Q: What stands out on this target's surface?

A: An arginine with a lysine close by, two positive charges beside a patch of valines and a polar loop. The target is a carboxypeptidase regulatory-like domain-containing protein from Sphingobacterium, and the binder is a nanobody. Every interface and verdict here is a structure prediction model's opinion, not a laboratory measurement.

Q: Here are the two sequences, each numbered sequentially from its first residue.
Target: MKKLVTLITFCLMYLFSFAQGNVEVKGKVTDENGQAIAKAEVVINNTTHTLTTNEKGEFSINLPEGKYVIKVSKLAYGTKRVVLEVVSDTQVDVSLEKIKRSKTSRA
Starting binder: QVQLVETGGGLVQPGGSLRLSCTASGFTFSKKDMTWYRQAPGKQRELVAVIDPDGTYTNYTDSVRGRFTISRDNTKNMVYLQMNSLKPEDTAVYYCNVFNSYSWGQGTQVTVSS

Backbone model:
Amino acid sequence: MKKLVTLITFCLMYLFSFAQGNVEVKGKVTDENGQAIAKAEVVINNTTHTLTTNEKGEFSINLPEGKYVIKVSKLAYGTKRVVLEVVSDTQVDVSLEKIKRSKTSRA
Amino acid sequence: QVQLVETGGGLVQPGGSLRLSCTASGFTFSKKDMTWYRQAPGKQRELVAVIDPDGTYTNYTDSVRGRFTISRDNTKNMVYLQMNSLKPEDTAVYYCNVFNSYSWGQGTQVTVSS
């Protein structure tokens, strides 16, 4: 039973490879206290698209199956990079921390 | 335009080591994340490793973690991949790239065979 469902899912993902936007990757970006971070920049390796998170800290994109690095950043926060293997619809949660160096970097 | 030139591949026995080099041009190298990929015969190109602009953040796919080390030299616009404890499944053409580019070099062949 589970092997049949896995096979069907694999076939659907294969069809999406030919139809653009193969697998939905959803993410949520929060701060170290779990609060959503809106308008965070999300960049995925080997793509030309840049995403931003909504007011709930969420983003979504369709990607072919594969292994990716997702880079998430926001002004006054550090940048977070996540290595992700995309096989089926995927959820990724990212927590950004405030910049660790001194409170200000003036030049 | 982005140009990538990979070198350092070769034939090596299981358990051996190789160091790959990548010379990059056509962008502000010191401001960009760099990545290594590999493509085995009949397989899709897969991510291997990533390094941030100043070299303080690195990460790897699970299949190579602990065996491979990515590094960079921003004065020479070069990225490296030190590959230790090589296994037959590491056999592939290896490519470097800048994080968000679709331009590819020719790659460098790594063959691990007893």

A: The arginine is the target's R81 and the lysine its K71. In the starting model, binder D33, in CDR1, forms salt bridges with both. Binder F99, in CDR3, packs against target V43, I44, N45, V69 and K71, while its backbone pairs with that of N46. Framework residues E46 and L47 cover K67 and the valines, and Y57, in CDR2, lies on R81.

Q: The first round edits CDR2: D54S and N59H. D54 has no steady target contact; N59 packs on target V83. Claim: the D54S, N59H variant is a better binder than the template. Agree or disagree?

A: Agree, it is predicted to bind better, so both edits are carried forward. H59 now packs on V69 as well as V83, perhaps because its ring is larger than asparagine's side chain. There is a cost: L47 loses its packing on both valines, and Y57 loses a hydrogen bond to R81's backbone. S54 still touches nothing steadily, and the two edits' effects can't be separated.

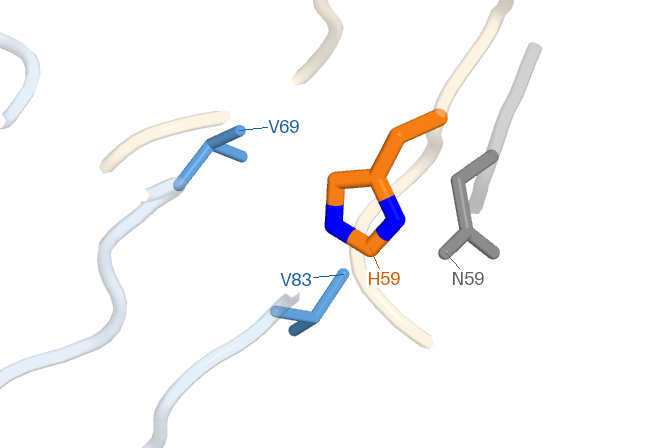
Binder edit N59H near target V69 and V83, with the old side chain in gray, the new one in orange and the target in blue. In every panel, a dashed line is a polar contact in that particular model; a bond that most other predictions lack is treated as absent in the text.

Q: Next come D33Y in CDR1, Y57D in CDR2, and N100L and Y102H in CDR3. D33 holds K71 and R81, Y57 packs on R81, N100 lightly touches V43, N46 and T47, and Y102 packs on T48. If these four edits were made, would you call the result a stronger or weaker binder?

A: Weaker, and by a large margin in the prediction; the template stays. The model no longer settles on a binding pose, so there are no new contacts to read. A likely contributor is D33Y, which removes a negative charge facing two positive ones, but four edits came together.

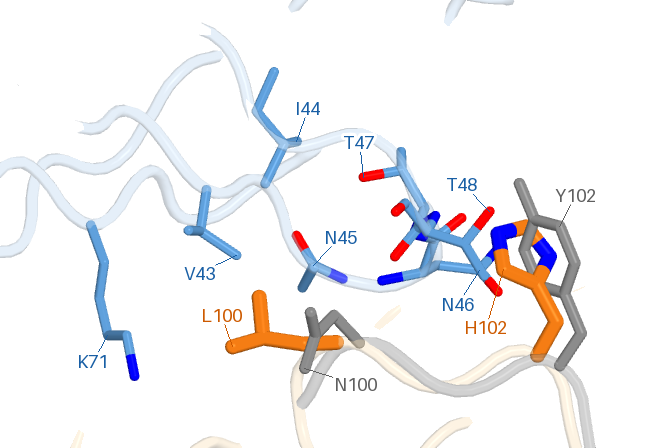
Binder edits N100L and Y102H, laid onto the earlier pose, near target residues including N46, T47 and T48.

Q: Now S54D, which restores the original residue, with Y57F, N100G and Y102N. S54 has no steady contact; the other three have the contacts just described. If the binder carried these edits, would its binding to the target get stronger?

A: No, it is expected to weaken instead, though less drastically than in the previous round. The template is unchanged. F57 still packs on R81, and G100 brushes the loop from I44 to T48. But N102 only grazes N46, and F99 loses its backbone pairing with N46. Asparagine is smaller and more polar than tyrosine, which may explain the poorer packing at 102; the overall drop belongs to the group.

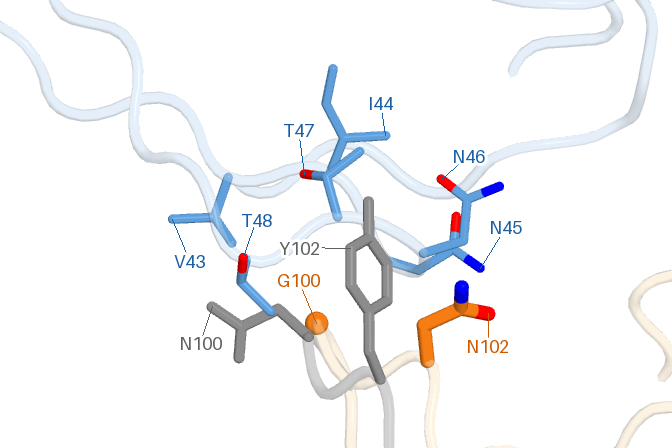
Binder edits N100G and Y102N beside the target loop, including N46, T47 and T48.

Q: Two acids are edited next: D33N and D52E. D33 bridges K71 and R81, while D52, in CDR2, touches R81 only lightly. Claim: the D33N, D52E variant is a better binder than the template. Agree or disagree?

A: Disagree; it is predicted to bind far worse, and the template stands. No reliable pose emerges. D52E keeps its charge while D33N gives one up, so the lost charge at 33 is the likelier problem, though the pair was not split.

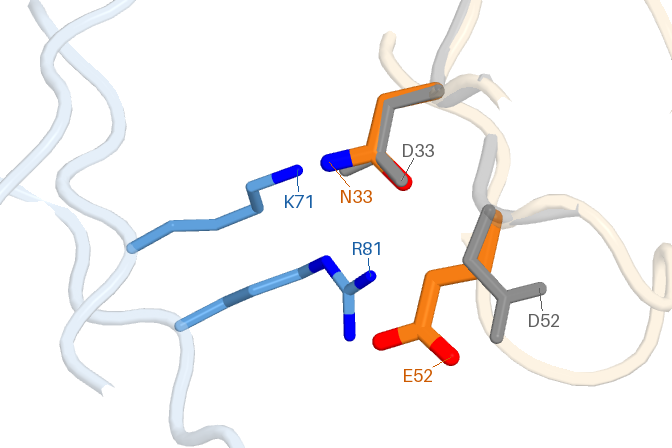
Binder edits D33N and D52E, laid onto the earlier pose, facing target K71 and R81.

Q: In CDR3, F99W and N100Y. F99 has the broad packing and backbone pairing described at the start; N100 makes light contact with V43, N46 and T47. If both edits were made, would you call the result a stronger or weaker binder?

A: Much weaker, by the model's reckoning, so neither is kept. The interface can't be placed with confidence. Both new side chains are larger than the old ones, and crowding is a reasonable guess, but which edit matters more is unknown.

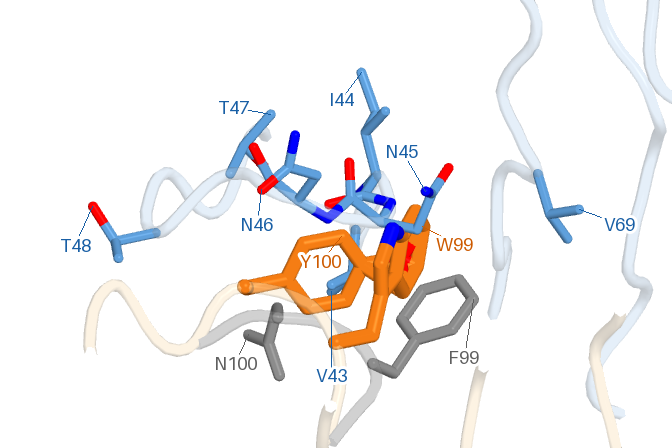
Binder edits F99W and N100Y, laid onto the earlier pose, near target residues including V43, I44 and V69.

Q: Y57K and S101L. Y57 packs on R81; S101, in CDR3, lightly touches N46 and T47. If the binder carried both, would its binding to the target get stronger?

A: No, it is predicted to weaken greatly, and the template remains. Again the model finds no dependable arrangement. Lysine would put a positive charge near positive R81, a plausible source of repulsion, but S101L may contribute too.

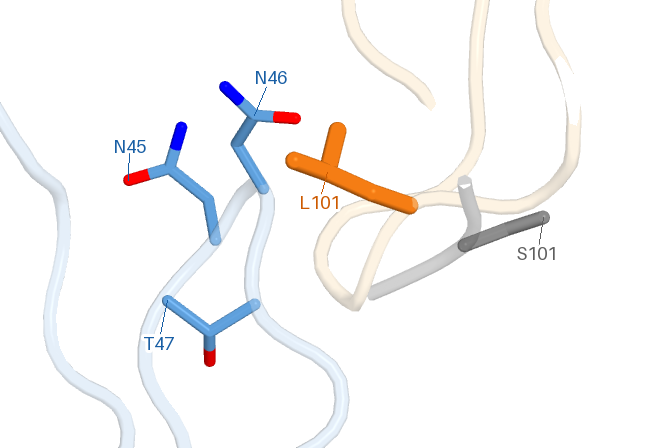
Binder edit S101L, laid onto the earlier pose, near target N45, N46 and T47.

Q: In CDR2, V50E and D52I. V50 packs on V69, and D52 lightly touches R81. Claim: the V50E, D52I variant is a better binder than the template. Agree or disagree?

A: Disagree; the prediction is far worse binding, and the edits are dropped. No trustworthy pose is left to inspect. The likely reason is a polarity mismatch: a charge arrives opposite a valine, and a greasy side chain replaces the acid near an arginine.

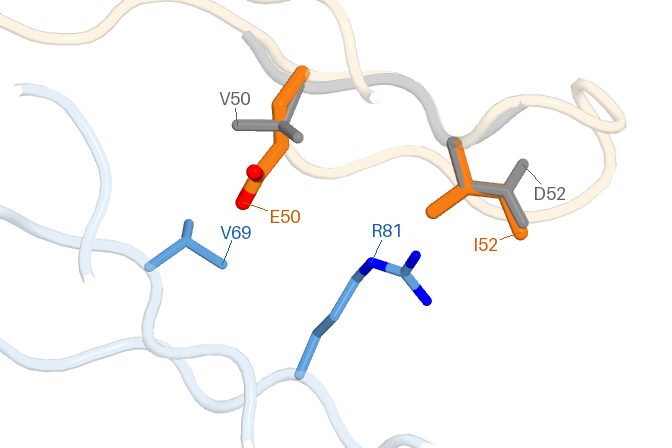
Binder edits V50E and D52I, laid onto the earlier pose, near target V69 and R81.

Q: D33Y returns, this time with S101F. D33 still bridges K71 and R81, and S101 still only grazes N46 and T47. If these edits were made, would you call the result a stronger or weaker binder?

A: Far weaker, as modelled; the template holds. The pose is lost once more. Tyrosine can't replace aspartate's negative charge, which probably hurts, although the bulky F101 is a second suspect.

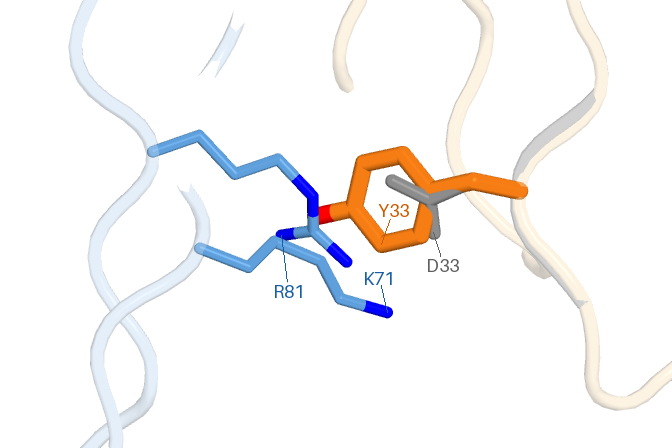
Binder edit D33Y, laid onto the earlier pose, facing target K71 and R81.

Q: D33N with D52R. D33 is the salt-bridging acid; D52 sits lightly against R81. If the binder carried both, would its binding to the target get stronger?

A: No, the model expects a large loss, and the template is kept. It offers no firm contacts for N33 or R52. Together the edits remove two negative charges and add a positive one beside a positive patch, so repulsion is a fair inference.

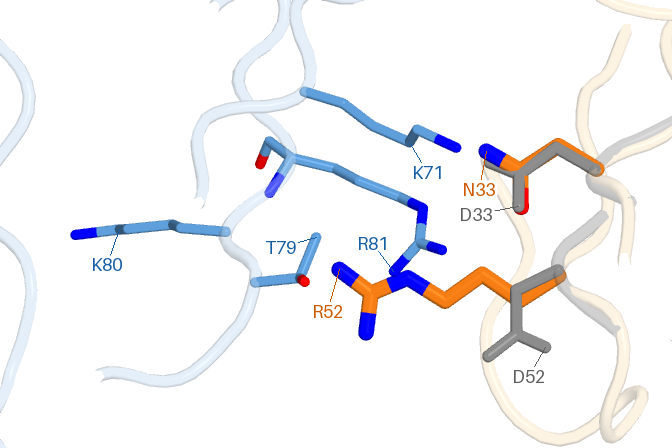
Binder edits D33N and D52R, laid onto the earlier pose, near target residues including K71 and R81.

Q: Four edits: V50M, D52H and P53Q in CDR2, and Y102L in CDR3. V50 packs on V69, D52 and P53 lightly touch R81, and Y102 packs on T48. Claim: this variant is a better binder than the template. Agree or disagree?

A: Disagree; it is predicted to bind far worse, so the template doesn't change. None of the new residues has a contact that can be trusted. Losing D52's negative charge near R81 may matter, but with four edits the cause stays open.

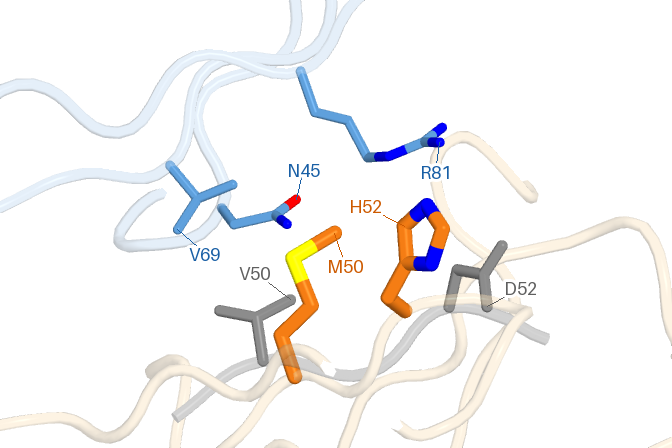
Binder edits V50M and D52H near target N45, V69 and R81.

Q: D33N and F99P, which alter the salt-bridging acid and the broadly packed aromatic. If both were made, would you call the result a stronger or weaker binder?

A: Weaker by a wide margin, according to the prediction, and the template survives. No pose holds up. The variant loses a charge at 33 and an aromatic ring at 99, and either loss could plausibly do harm.

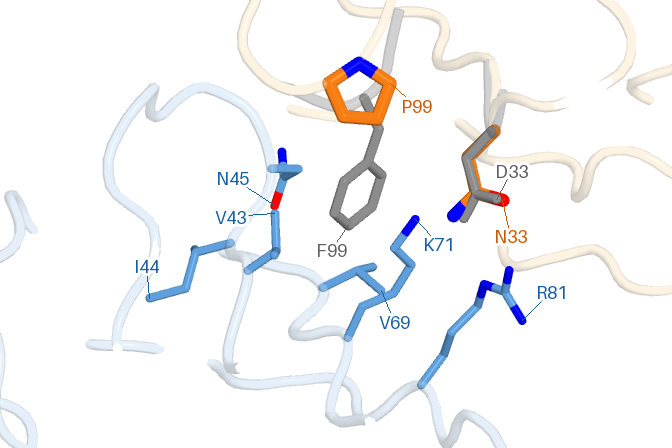
Binder edits D33N and F99P, laid onto the earlier pose, near target residues including V43, V69, K71 and R81.

Q: T56S in CDR2 and Y102I in CDR3. T56 has no steady target contact; Y102 packs on T48. If the binder carried both, would its binding to the target get stronger?

A: Yes, it is predicted to get stronger, and both edits join the template. I102 packs on T47 as well as T48, and S56 still has no steady contact. Isoleucine's compact, greasy side chain may suit the threonines' methyl groups, though the gain belongs to the pair.

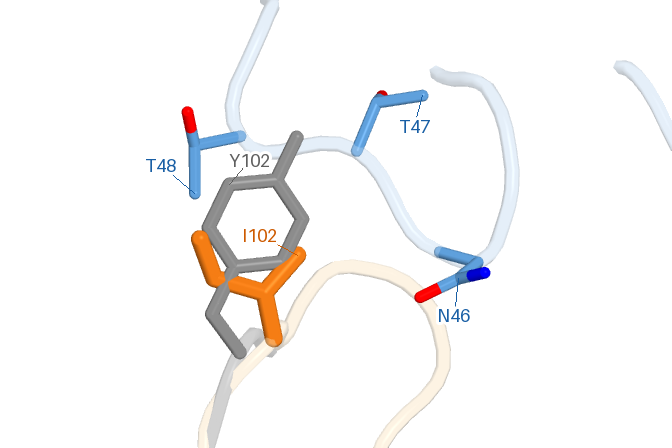
Binder edit Y102I near target N46, T47 and T48.

Q: On that updated template, T58R and H59G in CDR2, with N100D and S101R in CDR3. T58 has no steady contact, H59 packs on V83, N100 now packs on V43, and S101 grazes N46 and T47. Claim: this variant is a better binder than the template. Agree or disagree?

A: Agree, it is predicted to bind better, and all four edits are carried forward. G59 only brushes V83, D100 lightly touches N46, T47 and T48, and R58 has no steady contact. R101 gains a hydrogen bond to N46 through its own backbone, so arginine's charge doesn't explain that bond. Elsewhere E46 and L47 gain contacts with K67, while I102 loses its packing on T48. The contacts don't show which edit drives the gain.

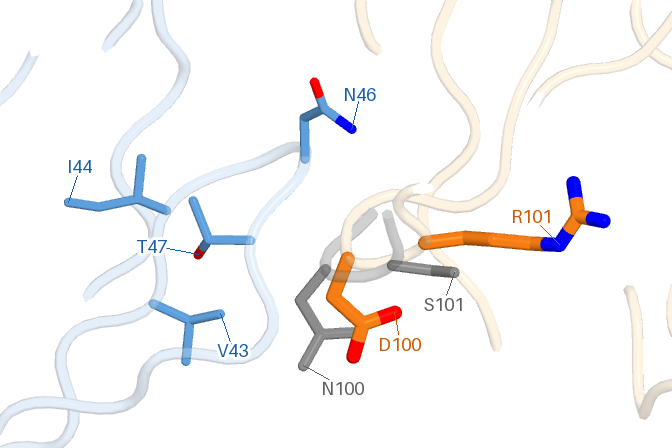
Binder edits N100D and S101R near target V43, I44, N46 and T47.

Q: D33Q and D52W. D33 still bridges K71 and R81, and D52 now packs on R81. If these edits were made, would you call the result a stronger or weaker binder?

A: Much weaker, in the model's view, and the template is retained. It can't place the new side chains with confidence. Glutamine is polar but uncharged, so it can't form D33's salt bridges; that probably matters, with D52W as a possible second cause.

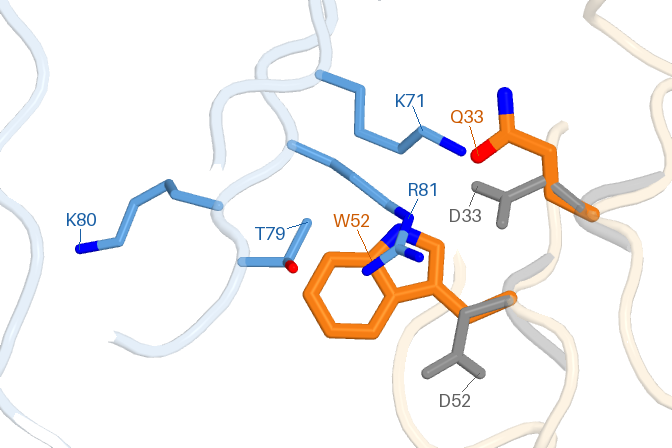
Binder edits D33Q and D52W, laid onto the earlier pose, near target residues including K71 and R81.

Q: D33N and Y57E. Besides packing on R81, Y57 again has its side chain hydrogen-bonded to R81's backbone. If the binder carried both edits, would its binding to the target get stronger?

A: No, a large weakening is predicted, and the template stays put. No clear interface remains. The acid at 57 evidently doesn't make up for the acid lost at 33, perhaps because it also gives up tyrosine's ring.

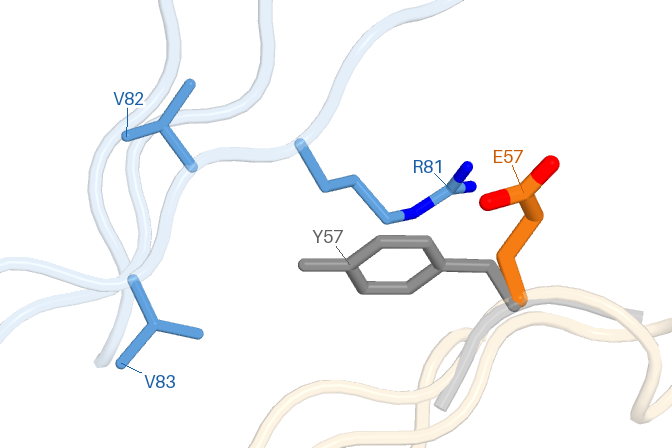
Binder edit Y57E, laid onto the earlier pose, near target R81, V82 and V83.

Q: Y57F and I102L. Y57 has the packing and hydrogen bond just mentioned; I102 packs on N46 and T47. Claim: the Y57F, I102L variant is a better binder than the template. Agree or disagree?

A: Disagree; it is predicted to be about equal, so the template isn't replaced. F57 keeps the packing on R81 without the hydrogen bond, while L102 packs on N46, T47 and T48. The added contact may offset the lost bond.

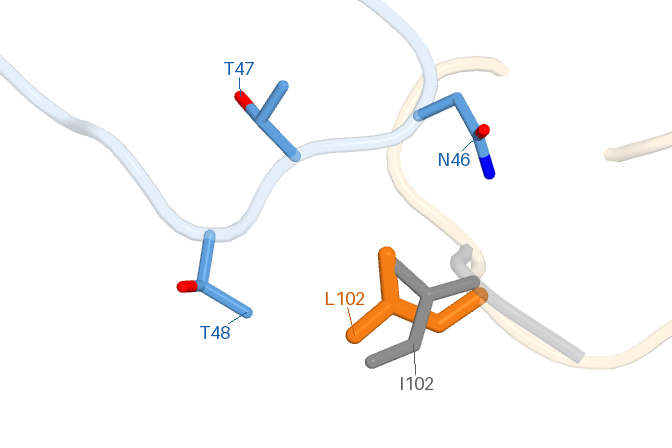
Binder edit I102L near target N46, T47 and T48.

Q: D33Y and I102V. D33 bridges K71 and R81; I102 packs on N46 and T47. If both were made, would you call the result a stronger or weaker binder?

A: Far weaker, by prediction, and the template is unchanged. The pose can't be relied on. I102V is a small change between greasy residues, so the lost charge at 33 is the likelier cause, though this remains an inference.

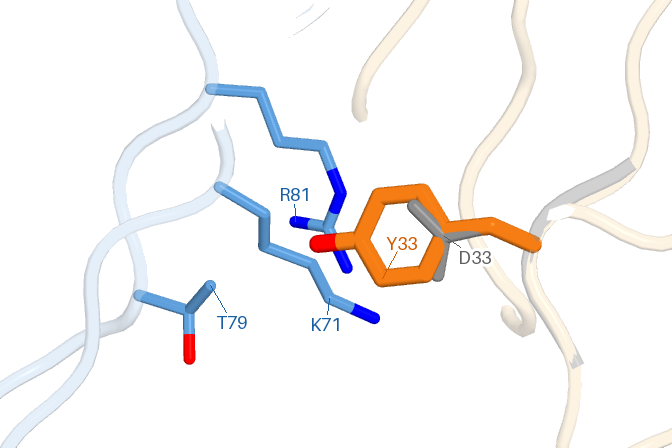
Binder edit D33Y, laid onto the earlier pose, near target K71, T79 and R81.

Q: So which design is the overall best?

A: The template from the T58R, H59G, N100D, S101R round. Relative to the start it carries D54S, T56S, T58R, N59G, N100D, S101R and Y102I, and it is predicted to bind far better.
Final binder: QVQLVETGGGLVQPGGSLRLSCTASGFTFSKKDMTWYRQAPGKQRELVAVIDPSGSYRGYTDSVRGRFTISRDNTKNMVYLQMNSLKPEDTAVYYCNVFDRISWGQGTQVTVSS

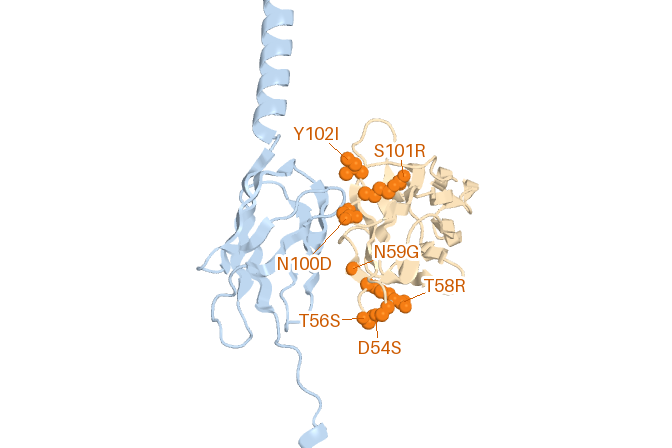
The whole final complex, with the target in pale blue, the binder in pale orange and the side chains that differ from the start as orange spheres.

Q: What does this target want from a binder?

A: The predictions favor an acid at 33 to meet K71 and R81. Asparagine, glutamine and tyrosine all accompany large losses there, always with other edits alongside. D52 also looks worth keeping beside R81: every replacement fails, even glutamate, but never alone.

At 57, they favor an aromatic ring over R81. Phenylalanine appears in a variant that holds level, whereas variants with aspartate, glutamate or lysine fall far behind. F99 should probably stay, since neither tryptophan nor proline appears in a successful variant. The same caution covers V50, which faces V69: glutamate and methionine both come with large losses.

At 102, against the N46 to T48 loop, isoleucine is favored and leucine looks tolerable in the final template. Histidine and asparagine appear only in weaker variants. At 100 and 101, aspartate and arginine come with a gain, while the bulky greasy residues tried there come with losses; none of these was tested alone.

Above all, avoid giving up negative charge beside K71 and R81, or placing new positive charge there.